# A nanobody against WtpC, one side chain at a time

Our target is the molybdate/tungstate import ATP-binding protein WtpC: MFISVEGVSKTYELKDKSNSVALEKVDLSIEEGKFICLLGPSGCGKTTLLNMIAGFDKPSTGVIKINGGDVNQPSIDRIAIFQNFGLLPWRTVIKNVELGLESKGFDEKKRREIAEEYLELVGLSNYKKHHPNQLSGGMQQRIAIARALAVDPEILFMDEPFGALDAMTKMTMQDEIERIWQEKKKTIIFVTHDIEEAVFLADKIVVMTAGPGKVKKIIDVPLVRKRDRTSPDFLAIRDKVFTEL

And here is the nanobody we start from: EVQLVESGGGLVQPGGSLRLSCAASGFTFSDAYMSWVRQAPGKGLEWIGRISPGGGTNYNPSLKSLVTISRDNSKNTLYLQMNSLRAEDTATYYCARQPGFMEYNYLIFLFFAYWGQGTTVTVSS

Structure prediction before any mutation:
Amino acid sequence: MFISVEGVSKTYELKDKSNSVALEKVDLSIEEGKFICLLGPSGCGKTTLLNMIAGFDKPSTGVIKINGGDVNQPSIDRIAIFQNFGLLPWRTVIKNVELGLESKGFDEKKRREIAEEYLELVGLSNYKKHHPNQLSGGMQQRIAIARALAVDPEILFMDEPFGALDAMTKMTMQDEIERIWQEKKKTIIFVTHDIEEAVFLADKIVVMTAGPGKVKKIIDVPLVRKRDRTSPDFLAIRDKVFTEL
Amino acid sequence: EVQLVESGGGLVQPGGSLRLSCAASGFTFSDAYMSWVRQAPGKGLEWIGRISPGGGTNYNPSLKSLVTISRDNSKNTLYLQMNSLRAEDTATYYCARQPGFMEYNYLIFLFFAYWGQGTTVTVSS
Repeated sequence: MFISVEGVSKTYELKDKSNSVALEKVDLSIEEGKFICLLGPSGCGKTTLLNMIAGFDKPSTGVIKINGGDVNQPSIDRIAIFQNFGLLPWRTVIKNVELGLESKGFDEKKRREIAEEYLELVGLSNYKKHHPNQLSGGMQQRIAIARALAVDPEILFMDEPFGALDAMTKMTMQDEIERIWQEKKKTIIFVTHDIEEAVFLADKIVVMTAGPGKVKKIIDVPLVRKRDRTSPDFLAIRDKVFTEL
Repeated sequence: EVQLVESGGGLVQPGGSLRLSCAASGFTFSDAYMSWVRQAPGKGLEWIGRISPGGGTNYNPSLKSLVTISRDNSKNTLYLQMNSLRAEDTATYYCARQPGFMEYNYLIFLFFAYWGQGTTVTVSS
């Protein structure tokens, strides 16, 4: 199994010395190349679980393995994309995309060539000399995606990446992520609270509950891509997911 | 929205001292790991250090004797005190929110979700 979450819990000690249990005995297996959505209400531990798989935080109990190896720290093979993009505001678009490549030892010409390829992939070749504050939120998110993909990671984490976008822009970004995923076939772990987003994007939806965070159910989404948000099959799965929340 | 605004940069003579500030808003500052990063002209990003929510610090070993990071949670402000400044300390200095405690490595900057615009420090006679 490519990603294995084995009996993982997470407890935080509070100021009054009591404990807050963020996650309780989570088991989860993810196949390589699959699009997985973590779905649930605020406070259900979606981000806590994502952070532990990414290596930003350690489980209190249990173990997480990727390709049979324990996860102890972040790795260039596992890149996170956040709602606020994480772009360097003083850098141009092209220099933001180059960021991870600077650490891989490529010379300047090679870094530029790779970064330009990924800007073309996300449709922003004409904006390479712009700065992030000159661009819409949807454009900034495309740059963050290009930057993440440029280092050729095995896993992408996306933590509510479209949550701040209006409905039409969000749908456009969902279409774009679907296209890019079909081309690159990366393993994606996508955190969202939006049911229709999860049904549109995911191979599997992991429904989580709060207080403490647990996996409630895993729902397969066997819809053929490109998915039609108005089809009876889509709506049936959406309704099934809704009843599990 | 998250904002990080650095201030306190300027011209300083070699051997001098300077304190930089970073005003934070849009998140719970007292729960955050915060970092200082610099970039000299023509050079790459250099991590200076971090401070935990509880005030514990960790520094780039090459800069440890020159810098002190502190925070004032009541003012949502991060500080960088620099002493015995040298010409090679000329750089733009940035504050950033780090996603948790991580050991320094070349990847650290890919994981910072929020960055300031920077404040420029010039060390010259």

Let's look at the site. The binder's CDR3 loop lies across a largely hydrophobic surface that includes the target's Phe56, Pro74, Ile76, Ile79 and Phe82, and reaches a helix bearing Leu99, Gly100 and Ser103. Alongside it, the binder's framework rests on the target loop from Leu88 to Trp90. Numbering is sequential along each chain and follows no antibody scheme.

Nobody has measured binding here, so every structure and effect I describe is a computational prediction. Each design makes an edit to the best one so far, which I'll call the parent.

## CDR3 from Phe109 to Phe112

We begin with tyrosine in place of the binder's Phe109, whose ring lies against Leu99 on the target helix. This design ranks lower than the parent. The prediction cannot place it reliably on the target, so we have no new contacts to inspect. Tyrosine adds only a hydroxyl, which may be unwelcome beside an oily leucine.

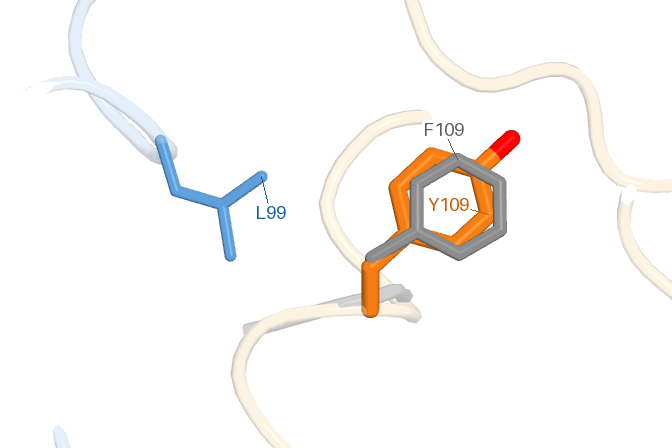
Tyrosine in place of Phe109, with the old side chain in gray, the new one in orange and the target's Leu99 in blue. Dashes in these pictures mark polar contacts in a single prediction; only those that persist from model to model count as bonds in the text.

Now take leucine in place of Phe112, a binder residue that only grazes the target's Gly86. The prediction is essentially unchanged, and we keep the parent. Leucine grazes Gly86 too. Elsewhere, a backbone hydrogen bond forms between the binder's Phe101 and the target's Phe56, while the binder's Tyr114 loses its hydrogen bond to the target's Asn84. Apparently position 112 can manage without a ring.

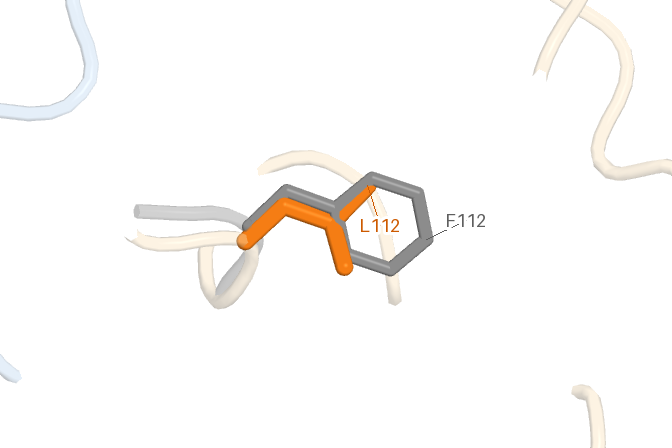
Leucine in place of Phe112, with no target residue near enough to draw.

The binder's Phe111 nestles among the target's Phe56, Pro74 and Ile79. What happens with arginine in its place? The edit is predicted to destabilize the complex, and no dependable pose emerges. A charged group pays heavily for leaving water, and these nonpolar neighbors probably offer little in return.

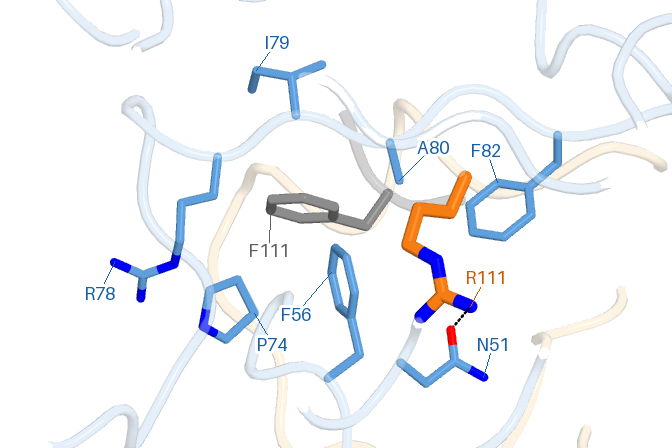
Arginine in place of Phe111, among target residues including Phe56, Pro74, Ile79 and Phe82.

Next door, we put tyrosine in place of Leu110, which sits against the target's Leu99 and Gly100. That comes out behind in the prediction, with the binder's position uncertain. Glycine lets a neighbor come very close to a helix backbone, and a long, rigid ring may not fit where leucine does.

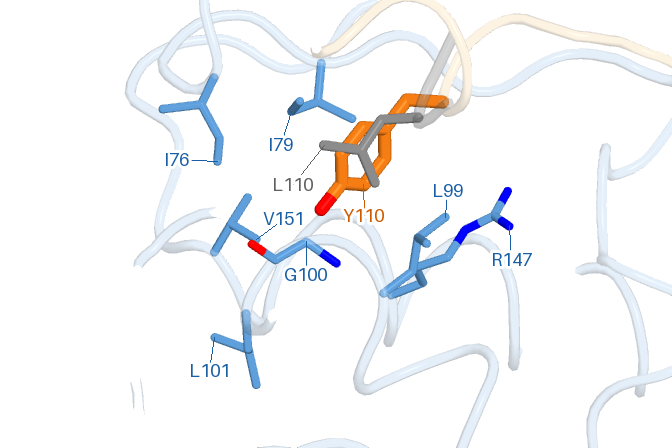
Tyrosine in place of Leu110, near target residues including Ile76, Leu99, Gly100 and Arg147.

How about phenylalanine in place of Leu110, facing the same Leu99 and Gly100? It is a predicted loss, again without a trustworthy pose. So tyrosine's hydroxyl is unlikely to be the whole story, and the size or shape of the ring is the better suspect.

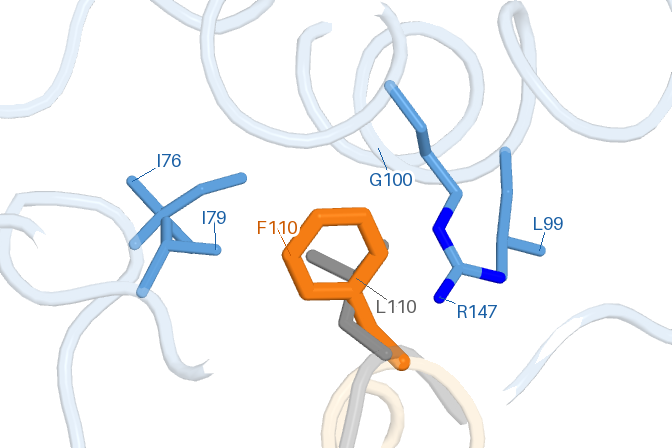
Phenylalanine in place of Leu110, with the target's Ile76, Ile79, Leu99, Gly100 and Arg147.

Glycine in place of Phe109 removes the side chain that meets the target's Leu99. The design ranks lower, and its placement is unresolved. Lost packing and a floppier loop could both contribute. Taken with tyrosine, this suggests that the position favors nonpolar bulk.

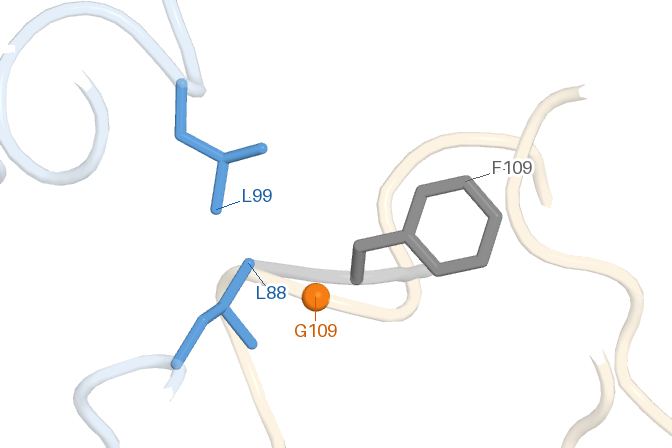
Glycine in place of Phe109, beside the target's Leu88 and Leu99.

Back at that light contact with the target's Gly86, consider serine in place of Phe112. Here the prediction is a loss, with no convincing arrangement of the complex. So faint a contact hardly explains it. Since leucine is tolerated, I would infer that a sizable hydrophobic residue helps the binder hold its own loop in shape.

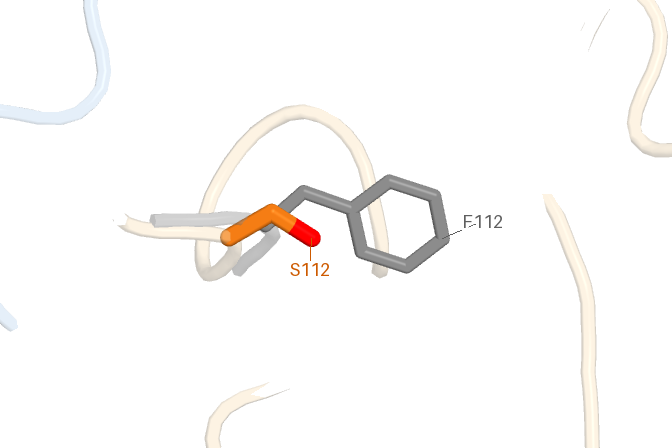
Serine in place of Phe112, with no target residue within drawing range.

## Between the target's Phe56 and its helix

Earlier in CDR3, we have serine in place of Pro99, which leans on the ring of the target's Phe56. This design comes out behind the parent in the prediction, and its contacts cannot be read with confidence. Proline both restrains a backbone and packs well against aromatic rings, so serine may give up either advantage.

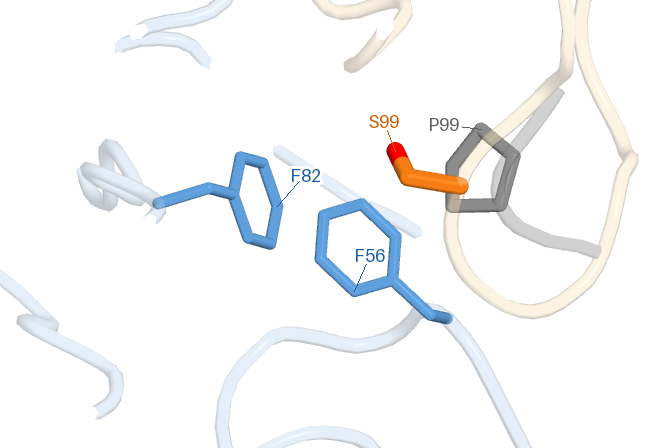
Serine in place of Pro99, laid onto the parent's pose, with the target's Phe56 and Phe82.

The binder's Leu107 touches Ser75 and Ile76 in a target loop. With histidine in its place, the design ranks far higher and becomes our parent. Histidine keeps the contact with Ile76 and makes a hydrogen bond to Ser103 on the target helix, while the binder's Met102 leaves the target's Phe56. The flat ring may fit better between loop and helix, or the hydrogen bond may help; this edit cannot separate the two.

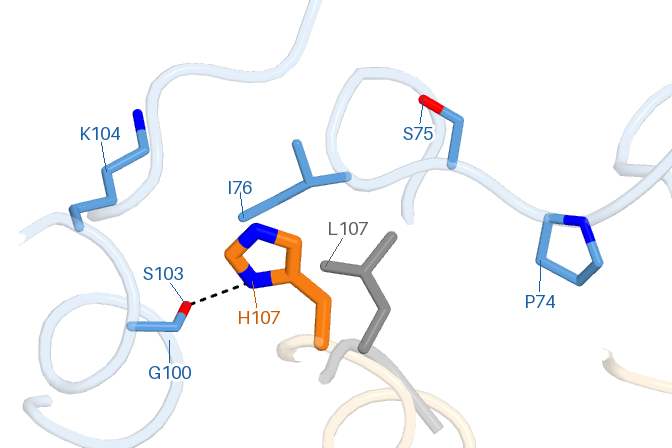
Histidine in place of Leu107, with target residues including Ser75, Ile76 and Ser103.

With His107 carried forward, we put methionine in place of Phe109, the partner of the target's Leu99. The result is a predicted loss. Methionine only brushes Leu99, although the binder's Met102 regains the target's Phe56. Being hydrophobic seems insufficient here, and phenylalanine's broad, wholly nonpolar face probably covers the leucine better.

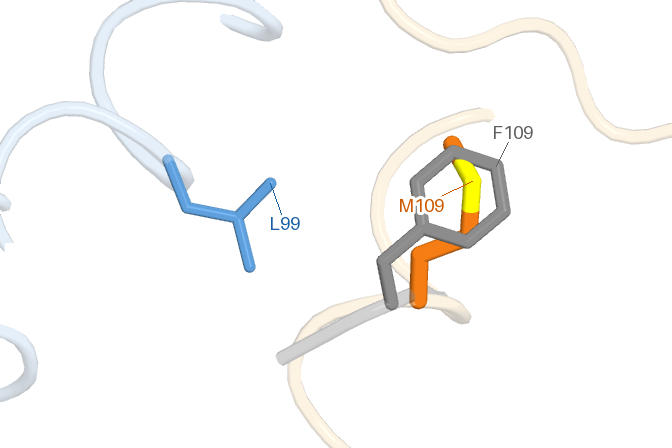
Methionine in place of Phe109, next to the target's Leu99.

## Beside the target's Phe82 and Gly86

The binder's Ala113 rests on the target's Phe82 and shares a backbone hydrogen bond with Gly86. Glutamate in place of Ala113 is predicted to stabilize the complex greatly, and this design takes over as parent. Both contacts persist. The binder's Met102 returns to the target's Phe56, and its Tyr114 loses the hydrogen bond to Asn84. No salt bridge appears for the glutamate, so the contacts don't explain a gain this large.

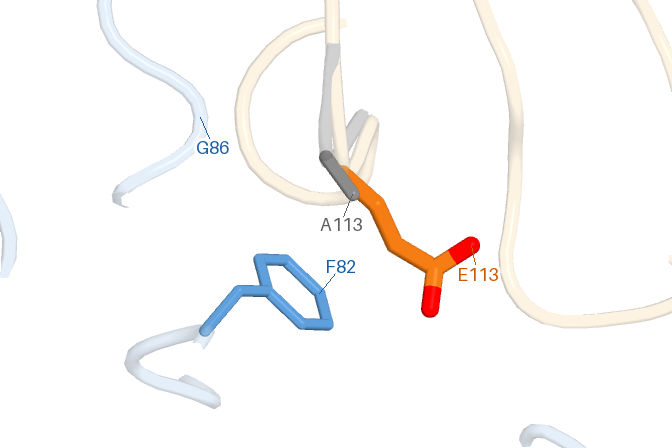
Glutamate in place of Ala113, with the target's Phe82 and Gly86.

Stay at that position for valine in place of Glu113, still against the target's Phe82 and Gly86. Valine ranks lower, so glutamate stays. The packing and the backbone bond both survive, leaving the cause open. Glutamate's length or charge may matter, since alanine and valine have neither.

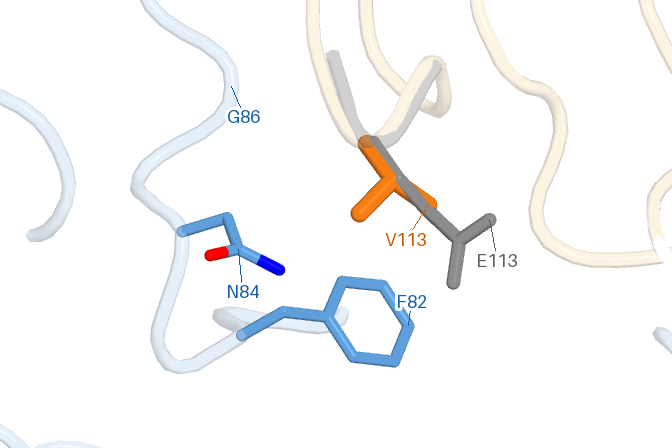
Valine in place of Glu113, with the target's Phe82, Asn84 and Gly86.

## The helix face and the base of CDR3

In this parent, the binder's Leu110 contacts the target's Ile76, Leu99, Gly100 and Arg147. How does tyrosine in place of Leu110 fare in that setting? It comes out far behind in the prediction. The ring keeps Leu99 and Gly100 and reaches the target's Ile79, but gives up Ile76 and Arg147. That supports our inference that this hollow suits a compact, branched side chain.

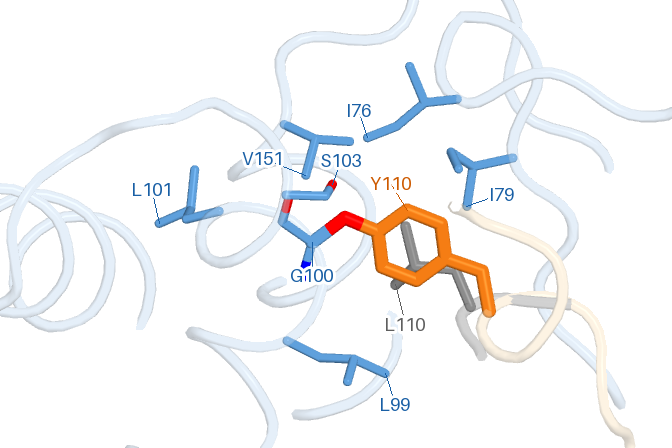
Tyrosine in place of Leu110, with target residues including Ile76, Ile79, Leu99 and Gly100.

At the base of the loop, we have methionine in place of Arg97, which makes only glancing contact with the target's Asn84. The predicted loss is large. Methionine finds no lasting partner on the target, but so small a change in contact is a poor explanation. Arginine may instead support CDR3 from within the binder, through its charge or its hydrogen bonds.

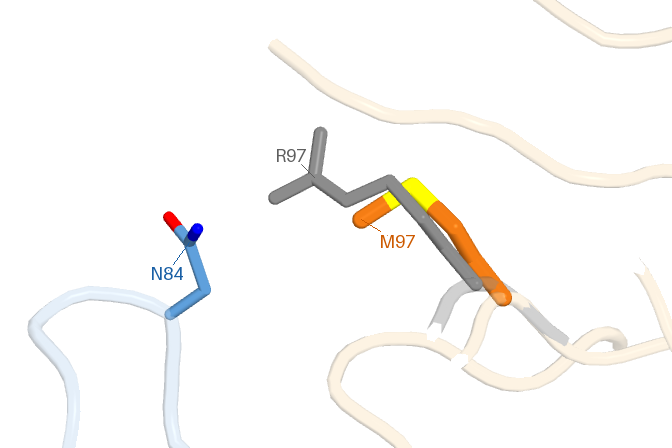
Methionine in place of Arg97, near the target's Asn84.

Now consider phenylalanine in place of His107, which touches the target's Ile76 and Ser103 and hydrogen-bonds to that serine. This design ranks higher, and we carry it forward. Phenylalanine cannot make that bond, and lies along the target's Pro74, Ser75 and Ile76. The binder's Tyr106 gains packing and a hydrogen bond with the target's Glu102, while its Pro99, Leu110 and Phe111 lose touch with the target's Phe82, Ile76 and Ser75, respectively. With histidine ahead of leucine and phenylalanine ahead of histidine, the likely common factor is an aromatic ring.

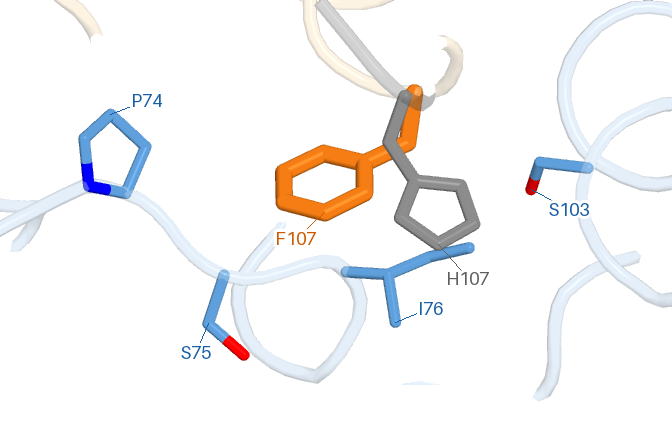
Phenylalanine in place of His107, with the target's Pro74, Ser75, Ile76 and Ser103.

## The interface as a whole

The best design overall has phenylalanine in place of Leu107 and glutamate in place of Ala113. It ranks far above the start, and its interface is predicted with confidence.

Here is its sequence: EVQLVESGGGLVQPGGSLRLSCAASGFTFSDAYMSWVRQAPGKGLEWIGRISPGGGTNYNPSLKSLVTISRDNSKNTLYLQMNSLRAEDTATYYCARQPGFMEYNYFIFLFFEYWGQGTTVTVSS

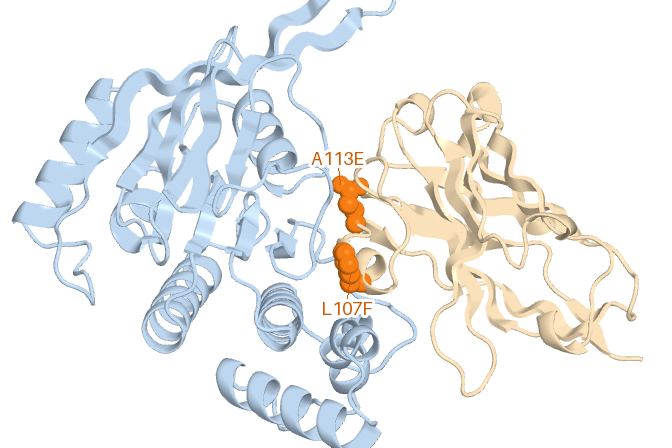
The whole final complex, with the target in pale blue, the binder in pale orange and the edited side chains, Phe107 and Glu113, as orange spheres.

So what does WtpC want from a binder? The predictions favor a closely fitted, hydrophobic CDR3. That means an aromatic ring at 107 along the target's Pro74 to Ile76, phenylalanine at 109 and leucine at 110 against the helix, and proline at 99 and phenylalanine at 111 against the target's Phe56. They also favor glutamate at 113, arginine at 97 and a sizable nonpolar residue at 112, for reasons the contacts leave open. The binder's Gln39, Leu45, Tyr94, Trp115 and Gln117 cover the target's Leu88 to Trp90, though no edit tests them.

The predictions argue against rings at 110, arginine at 111, serine at 99 or 112, and tyrosine, glycine or methionine at 109. And before you edit a residue like the binder's Arg97, remember that a side chain can scarcely reach the target and still matter greatly to the predicted complex.